How can a binder grip a surface where greasy side chains lie among charges? Here, helices offer isoleucine, leucine and tryptophan beside arginine and glutamate, while nearby loops carry aspartates. The target is the antitoxin Xre/MbcA/ParS-like toxin-binding domain-containing protein of Luteibacter yeojuensis, and the binder is a nanobody, numbered sequentially along its chain. All structures and binding effects here are computed, not measured.

Target: MDMLAVLDQASRIDPDRGRVYRWYADDPIAGLGDRTAADLVRAGETSRLLALLREIEAAERSARHVRGK

Starting nanobody: EVQLLESGGGLVQAGDSLRLSCAASGRSLINYHMGWFRQAPGKEREFVAAIKPAGGTTYYADSVKGRFTISRDNAKNTVYLQMNSLKPEDTAIYYCAALVILRSSGIRDPEGYKYWGQGTQVTVSS

A model of the two together, with the target as the first chain:
């Protein structure tokens, strides 16, 4: 299920289920034409969205110990 | 990895304006909410303003609303804070910070911001 795949991938970045769902429904994504995650899934662009989420996850993981230093 | 560098601080008189810049390197800001926070001596770091990467949505602390304007230029990987009608109470170190797009509900909360600049001093004399 495309929505479930997106929510699962996003949860790796933010484990709070409520925030992830609100982001999925409400937050425009600038790098993907100011559309929400829901809009992108509806438009058949789930692969692009998952690729972005994997990029963000990788960036967040690699920088975990530099904050505040 | 995102590295943030603030500039534009200084010593000014009450009523003056200043424009702070925050240049990012290492990674595009397009996937981050950007915020400005400030810390006066002896006080905790407080929220000033934030801007979402899309839709033009901005947020302001009540104490700066109407006087400060946050903006961003994603092509230049830069965020700005225009500070008008400055007051001595605005004296602080101003920090630029980045929050990943999935955490928009925490945009006012400094604990969610992962990347921080070193800060730029703003001093407003009466």
């Amino acid at each position: 299920m495309d929505m479930l795949a997106v929510l699962d991938q996003a949860s790796r970045i933010d484990p709070d289920r409520g925030r992830v769902y609100r982001w999925y429904a409400d937050d425009p994504i600038a790098g993907l034409g100011d559309r929400t995650a829901a809009d992108l899934v509806r438009a058949g662009e789930t692969s692009r969205l998952l690729a972005l989420l994997r990029e963000i996850e990788a960036a967040e993981r690699s920088a975990r110990h530099v904050r505040g230093k | 990895e995102v590295q943030l560098l603030e500039s534009g601080g200084g010593l000014v008189q009450a009523g003056d304006s200043l424009r702070l810049s925050c240049a990012a390197s290492g990674r595009s800001l397009i996937n981050y909410h950007m915020g400005w926070f400030r810390q006066a001596p002896g006080k905790e770091r407080e929220f000033v303003a934030a801007i979402k990467p899309a839709g033009g949505t901005t947020y302001y602390a009540d104490s700066v609303k109407g006087r400060f304007t946050i903006s961003r230029d994603n092509a230049k990987n830069t965020v700005y804070l225009q500070m008008n009608s400055l007051k001595p109470e605005d004296t602080a170190i101003y920090y630029c910070a980045a929050l990943v797009i999935l955490r928009s509900s925490g945009i006012r909360d400094p604990e969610g911001y992962k990347y921080w600049g070193q800060g730029t001093q703003v001093t407003v004399s009466s």

Q: The binder's Tyr115, in CDR3, rests against the target's Ala63. What does Tyr115Ala do?

A: Predicted binding is weaker, and the mutant has no reliable modelled placement. A methyl group probably cannot replace the ring's broad surface.

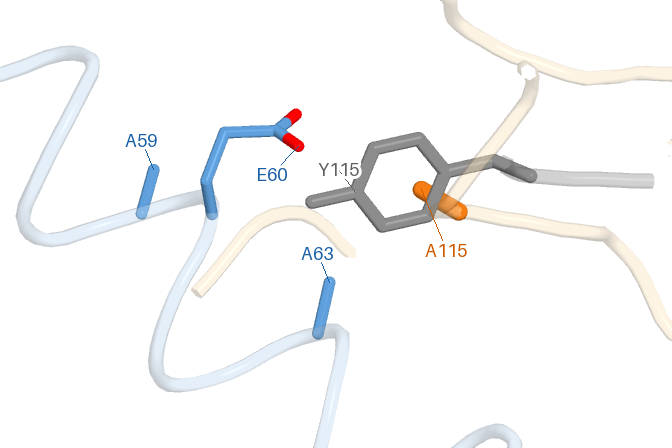
Tyr115Ala near the target's Ala59, Glu60 and Ala63, with the old side chain gray, the new one orange and target residues blue. The close-ups each come from a single predicted structure, whose polar contacts are dashed; a bond that most other predictions lack is treated as absent in the text.

Q: Can a larger hydrophobic group, through Tyr115Ile, take over that contact with the target's Ala63?

A: Again predicted binding weakens and the placement is uncertain. Tyrosine's shape or hydroxyl may matter more than greasiness.

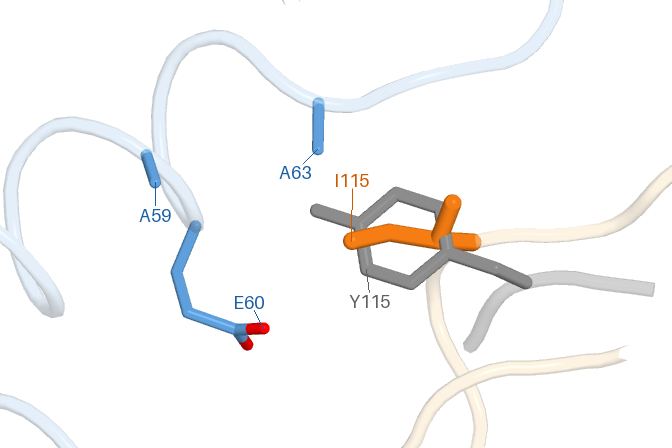
Tyr115Ile near the target's Ala59, Glu60 and Ala63.

Q: In CDR1, Ile30 touches the target's Ala30 and Gly31. In CDR3, Gly106 has no lasting contact, while Lys114 meets the target's Ala63 and holds its Glu60 by a salt bridge and a backbone hydrogen bond. What about Ile30Glu, Gly106Leu and Lys114Ala together?

A: Predicted binding is stronger, making this the running best. Glu30 and Ala114 only graze the target, but Leu106 lies against its Arg19. The binder's Arg103 gains a salt bridge to the target's Asp14, Ser105 a hydrogen bond to its Arg22, and Tyr115 contact with its Glu60. CDR3 may sit better, though no single swap can be credited.

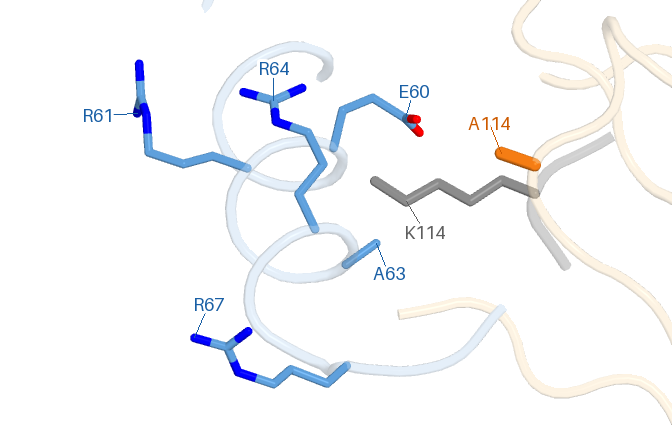
Lys114Ala near the target's Glu60, Arg61, Ala63, Arg64 and Arg67.

Q: Ser104 in CDR3 hydrogen-bonds to the target's Asp27. What follows from Ser104Ala?

A: The mutant's predicted binding is weaker. Alanine merely brushes Asp27, and the binder's Ser105 loses its bond to the target's Arg22. The hydroxyl probably helps position this stretch.

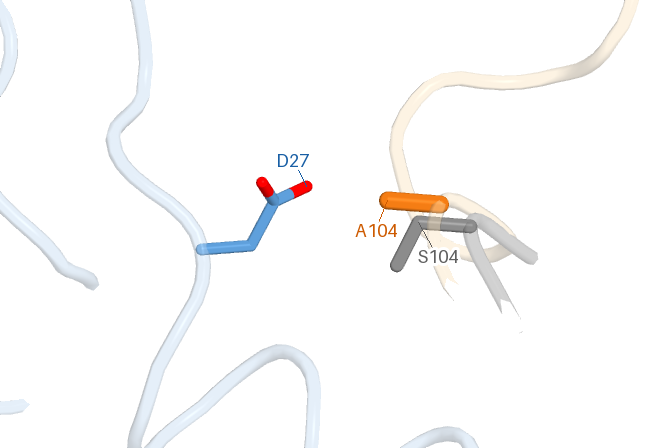
Ser104Ala beside the target's Asp27.

Q: The binder's Leu106 leans on the target's Arg19. How does Leu106Phe fare?

A: Predicted binding is much weaker, with no dependable docking. Aromatic rings can stack on arginine, but this one may be too bulky for the space.

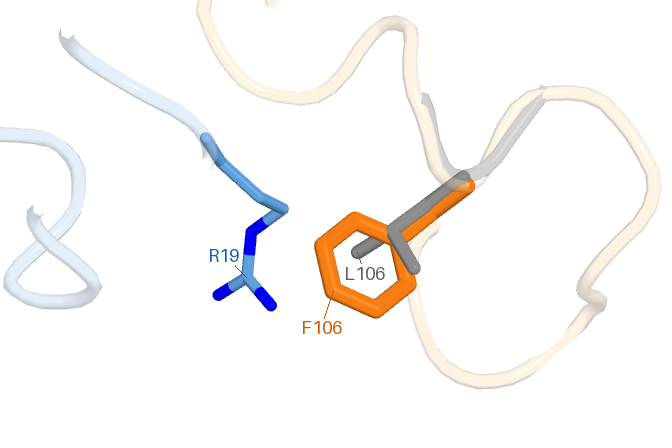
Leu106Phe, laid onto the earlier design's pose, beside the target's Arg19.

Q: Gly55 in CDR2 only skims the target's Asp34. What happens with Gly55Arg?

A: This strengthens predicted binding and becomes the running best. Arginine contacts the target's Pro28 and Asp34 and hydrogen-bonds to the latter's backbone, while the binder's Glu1 reaches the target's Val66. A long, positive side chain plausibly suits this acidic loop.

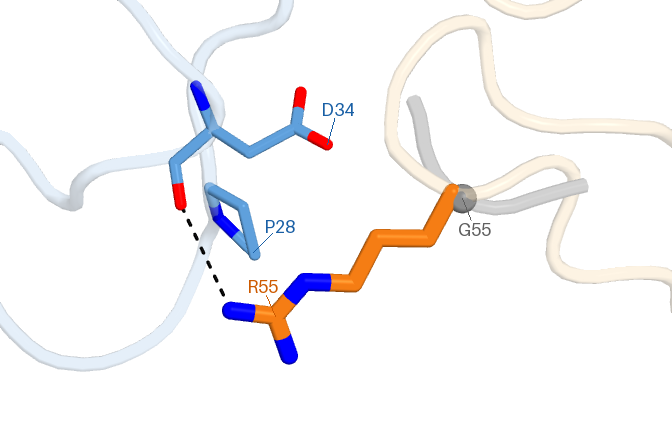
Gly55Arg with the target's Pro28 and Asp34.

Q: Val100 in CDR3 sits against the target's Ile13 and Glu60. What does the polar swap Val100Asn bring?

A: Weaker predicted binding. Asparagine touches the target's Ile56 and hydrogen-bonds to Glu60, but leaves Ile13. Among other shifts, the binder's Tyr32 loses its own bond to Glu60. The new bond seemingly does not repay these losses.

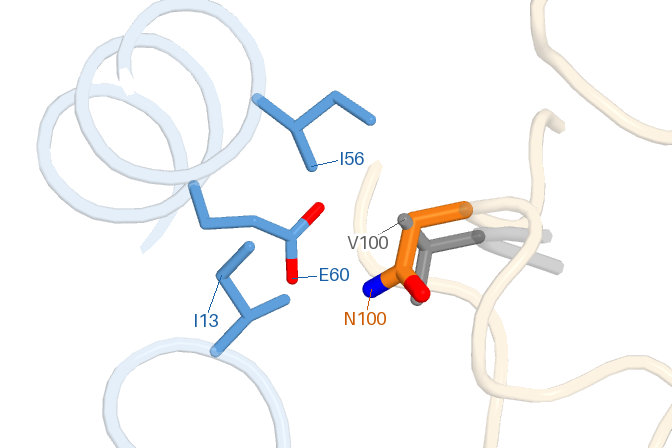
Val100Asn among the target's Ile13, Ile56 and Glu60.

Q: Ala54 in CDR2 nestles against the target's Pro28 and Ala30, while the binder's Ser105 and Leu106 touch its Arg19. What comes of Ala54Tyr, Ser105Asp and Leu106Gln?

A: Predicted binding falls sharply, and no trustworthy arrangement emerges. Tyrosine might crowd the target's loop, or glutamine might miss leucine's nonpolar contact, but the swaps cannot be separated.

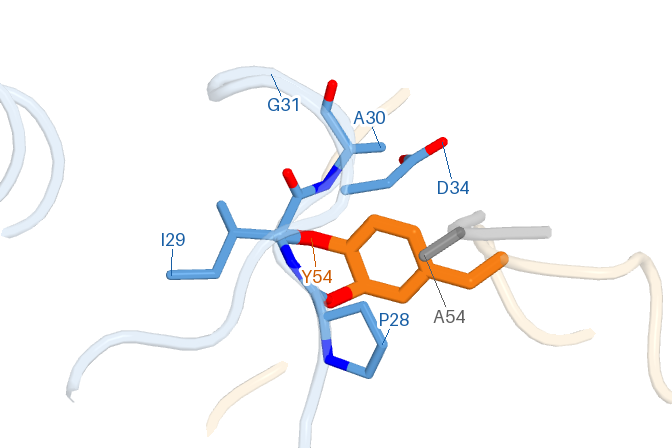
Ala54Tyr near the target's Pro28, Ile29, Ala30, Gly31 and Asp34.

Q: Pro53 in CDR2 grazes the target's Ala30, and Pro110 and Gly112 in CDR3 have no stable contacts. What about Pro53Ala, Pro110Glu and Gly112Glu?

A: The prediction is for much weaker binding. Ala53 still grazes Ala30, Glu110 stays clear, and Glu112 brushes the target's Arg64. Elsewhere contacts shuffle, with the binder's Arg27 leaving the target's Ala59. These changes explain little; replacing prolines and a glycine may disturb loop shape.

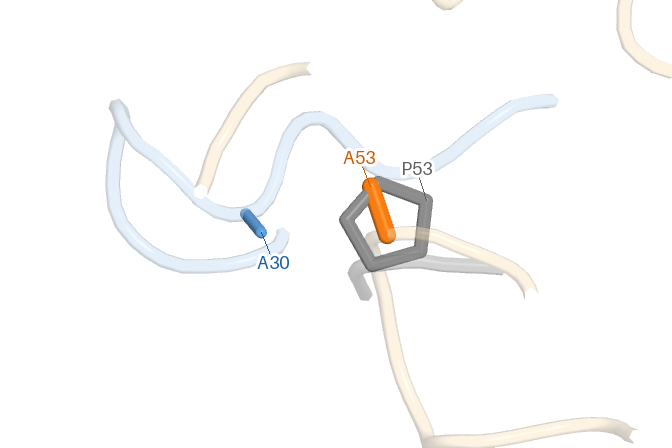
Pro53Ala beside the target's Ala30.

Q: The binder's Arg55 holds the target's Pro28 and Asp34, Ser104 bonds to its Asp27, and Tyr115 now bonds to its Glu60 as well as touching Ala63. How do Arg55Thr, Ser104Thr and Tyr115Ala combine?

A: Predicted binding comes out weaker. Thr104 keeps the hydrogen bond and presses closer to Asp27, but Thr55 and Ala115 lose hold of the target. Those two losses are the likelier cause, consistent with the earlier single swaps.

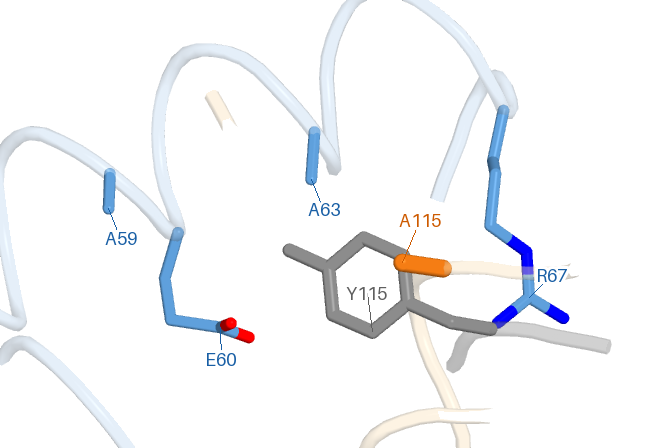
Tyr115Ala near the target's Ala59, Glu60, Ala63 and Arg67.

Q: The binder's Ala54 meets the target's Pro28 and Ala30. What does Ala54Ile do alone?

A: It makes predicted binding far weaker. Isoleucine keeps both contacts and adds the target's Asp34, yet the binder's Asn31 leaves the target's Ile56 and Tyr32 loses its bond to the target's Glu60. Extra bulk may push the binder out of position, despite new backbone bonds elsewhere.

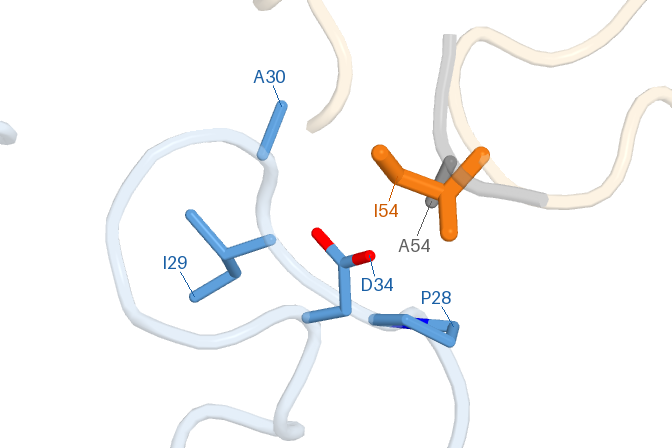
Ala54Ile near the target's Pro28, Ile29, Ala30 and Asp34.

Q: The binder's Ser104 hydrogen-bonds to the target's Asp27. What is the effect of Ser104Glu?

A: Predicted binding drops steeply, and the complex cannot be modelled with confidence. A longer, negative side chain probably repels Asp27.

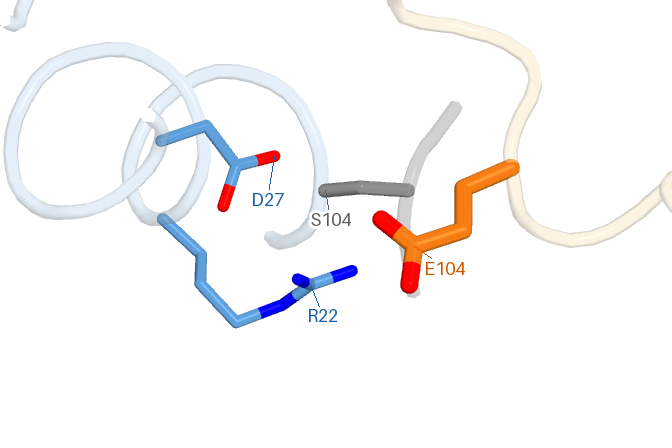
Ser104Glu near the target's Arg22 and Asp27.

Q: Leu102 in CDR3 sits among the target's Ala10, Ile13, Trp23 and Leu53. The binder's Arg55 engages the target's Pro28 and Asp34, and Tyr115 its Glu60 and Ala63. What results from Arg55Gly, Leu102Phe and Tyr115Asn?

A: Much weaker predicted binding. Phe102 additionally reaches the target's Asp14 and Ile56, Gly55 loses contact, and Asn115 retains only a hydrogen bond to Glu60. The binder's Tyr32 no longer bonds to Glu60. Lost anchors, a crowded pocket or both could be responsible.

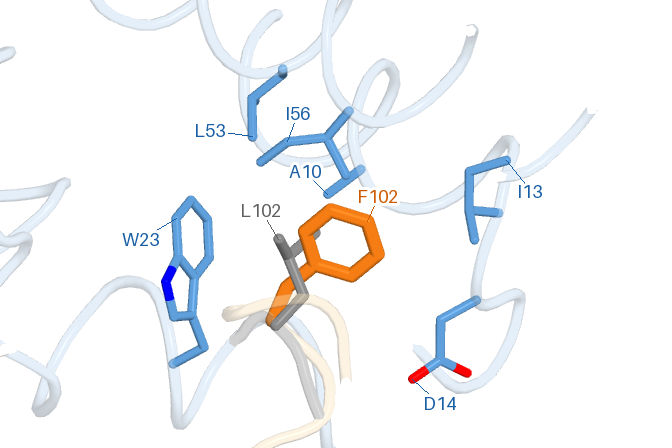
Leu102Phe among the target's Ala10, Ile13, Asp14, Trp23, Leu53 and Ile56.

Q: What if Leu102Val alone shortens the side chain touching the target's Ala10, Ile13, Trp23 and Leu53?

A: Predicted binding is stronger, and the running best takes up this swap. Valine keeps only Ile13 and Trp23, but the binder's Ile101 gains a backbone hydrogen bond to Trp23, and Ser104 settles against the target's Asp27. The smaller residue may let CDR3 sit closer.

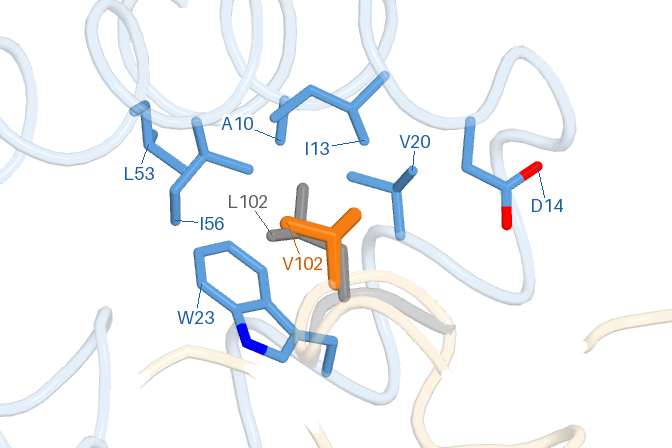
Leu102Val among the target's Ala10, Ile13, Asp14, Val20, Trp23, Leu53 and Ile56.

Q: His33 in CDR1 makes glancing contact with the target's Asp27. How does His33Tyr perform?

A: Binding is predicted to be far weaker. Tyrosine hydrogen-bonds to Asp27, but the binder's Ala54 leaves the target's Pro28, and Arg55 loses its bond to the backbone of the target's Asp34. The larger ring may pry CDR2 away.

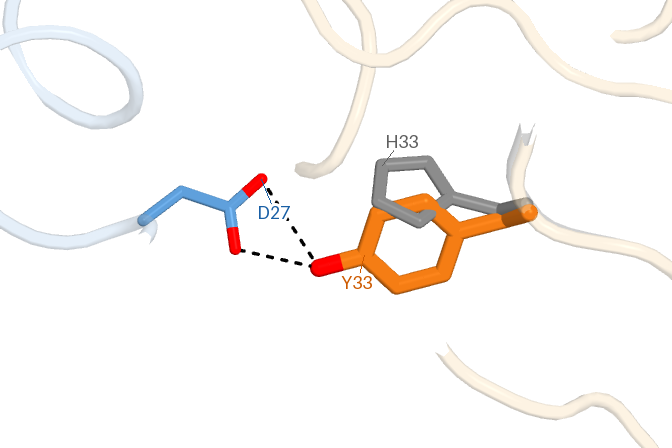
His33Tyr beside the target's Asp27.

Q: The binder's Leu106 still rests on the target's Arg19. What does Leu106Phe do now that Val102 is present?

A: Once more, predicted binding is much weaker. The ring contacts Arg19 and CDR3 gains some nonpolar contacts, but the binder's Asn31, Tyr32 and Arg55 lose interactions with the target's Ile56, Glu60 and Asp34, respectively. Its bulk may tilt the binder.

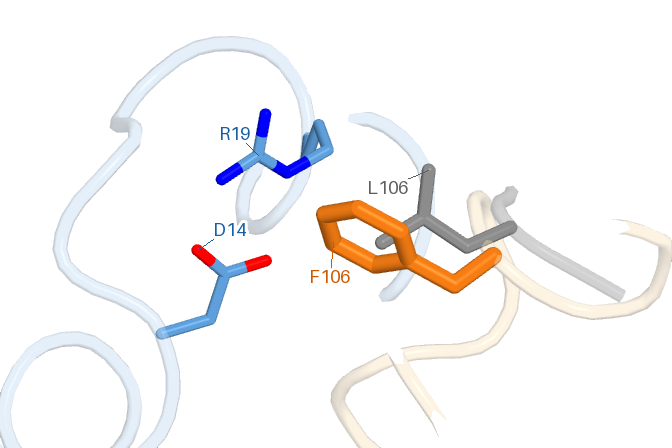
Leu106Phe near the target's Asp14 and Arg19.

Q: Asn31 in CDR1 lies against the target's Ile56. What does Asn31Phe change?

A: Predicted binding is weaker. Phenylalanine keeps Ile56 and adds the target's Leu52, so the contacts do not explain the decline.

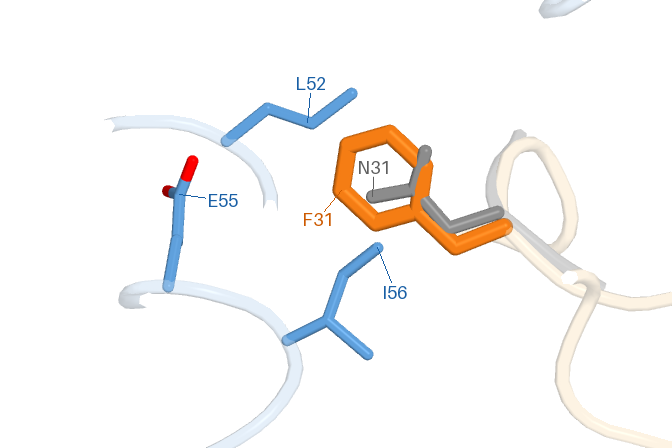
Asn31Phe near the target's Leu52, Glu55 and Ile56.

The best design overall carries Ile30Glu, Gly55Arg, Leu102Val, Gly106Leu and Lys114Ala. Its interface is modelled with confidence, and its predicted binding is far stronger than that of the starting nanobody.

Final nanobody: EVQLLESGGGLVQAGDSLRLSCAASGRSLENYHMGWFRQAPGKEREFVAAIKPARGTTYYADSVKGRFTISRDNAKNTVYLQMNSLKPEDTAIYYCAALVIVRSSLIRDPEGYAYWGQGTQVTVSS

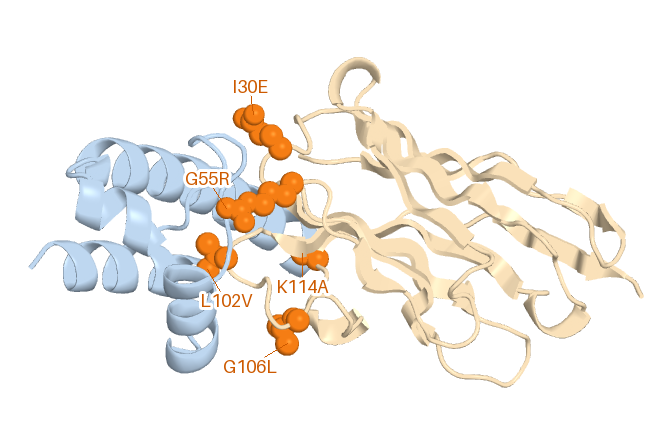
The whole final complex, with the target pale blue, the binder pale orange and side chains that differ from the start as orange spheres.

For this target, the predictions favor a compact hydrophobic core in CDR3, with the binder's Val100, Ile101 and Val102 covering the target's Ile13, Trp23 and Ile56. They prefer leucine to phenylalanine at binder position 106, against the target's Arg19. Around that core, the binder's Lys52 and Arg103 form salt bridges with the target's Asp27 and Asp14, Arg55 reaches its Pro28 and Asp34, and Tyr32 and Tyr115 hydrogen-bond to its Glu60. Binder position 104 suits a small hydroxyl side chain, and position 54 a small nonpolar one.

The predictions disfavor an acid at binder position 104, asparagine at 100, loss of the tyrosine at 115, and the bulkier residues tried at 31, 33 and 54. Replacing the binder's Pro53, Pro110 and Gly112 together is also costly. An added contact often comes at the expense of others, so the fit of the whole interface counts for more than the reach of one side chain.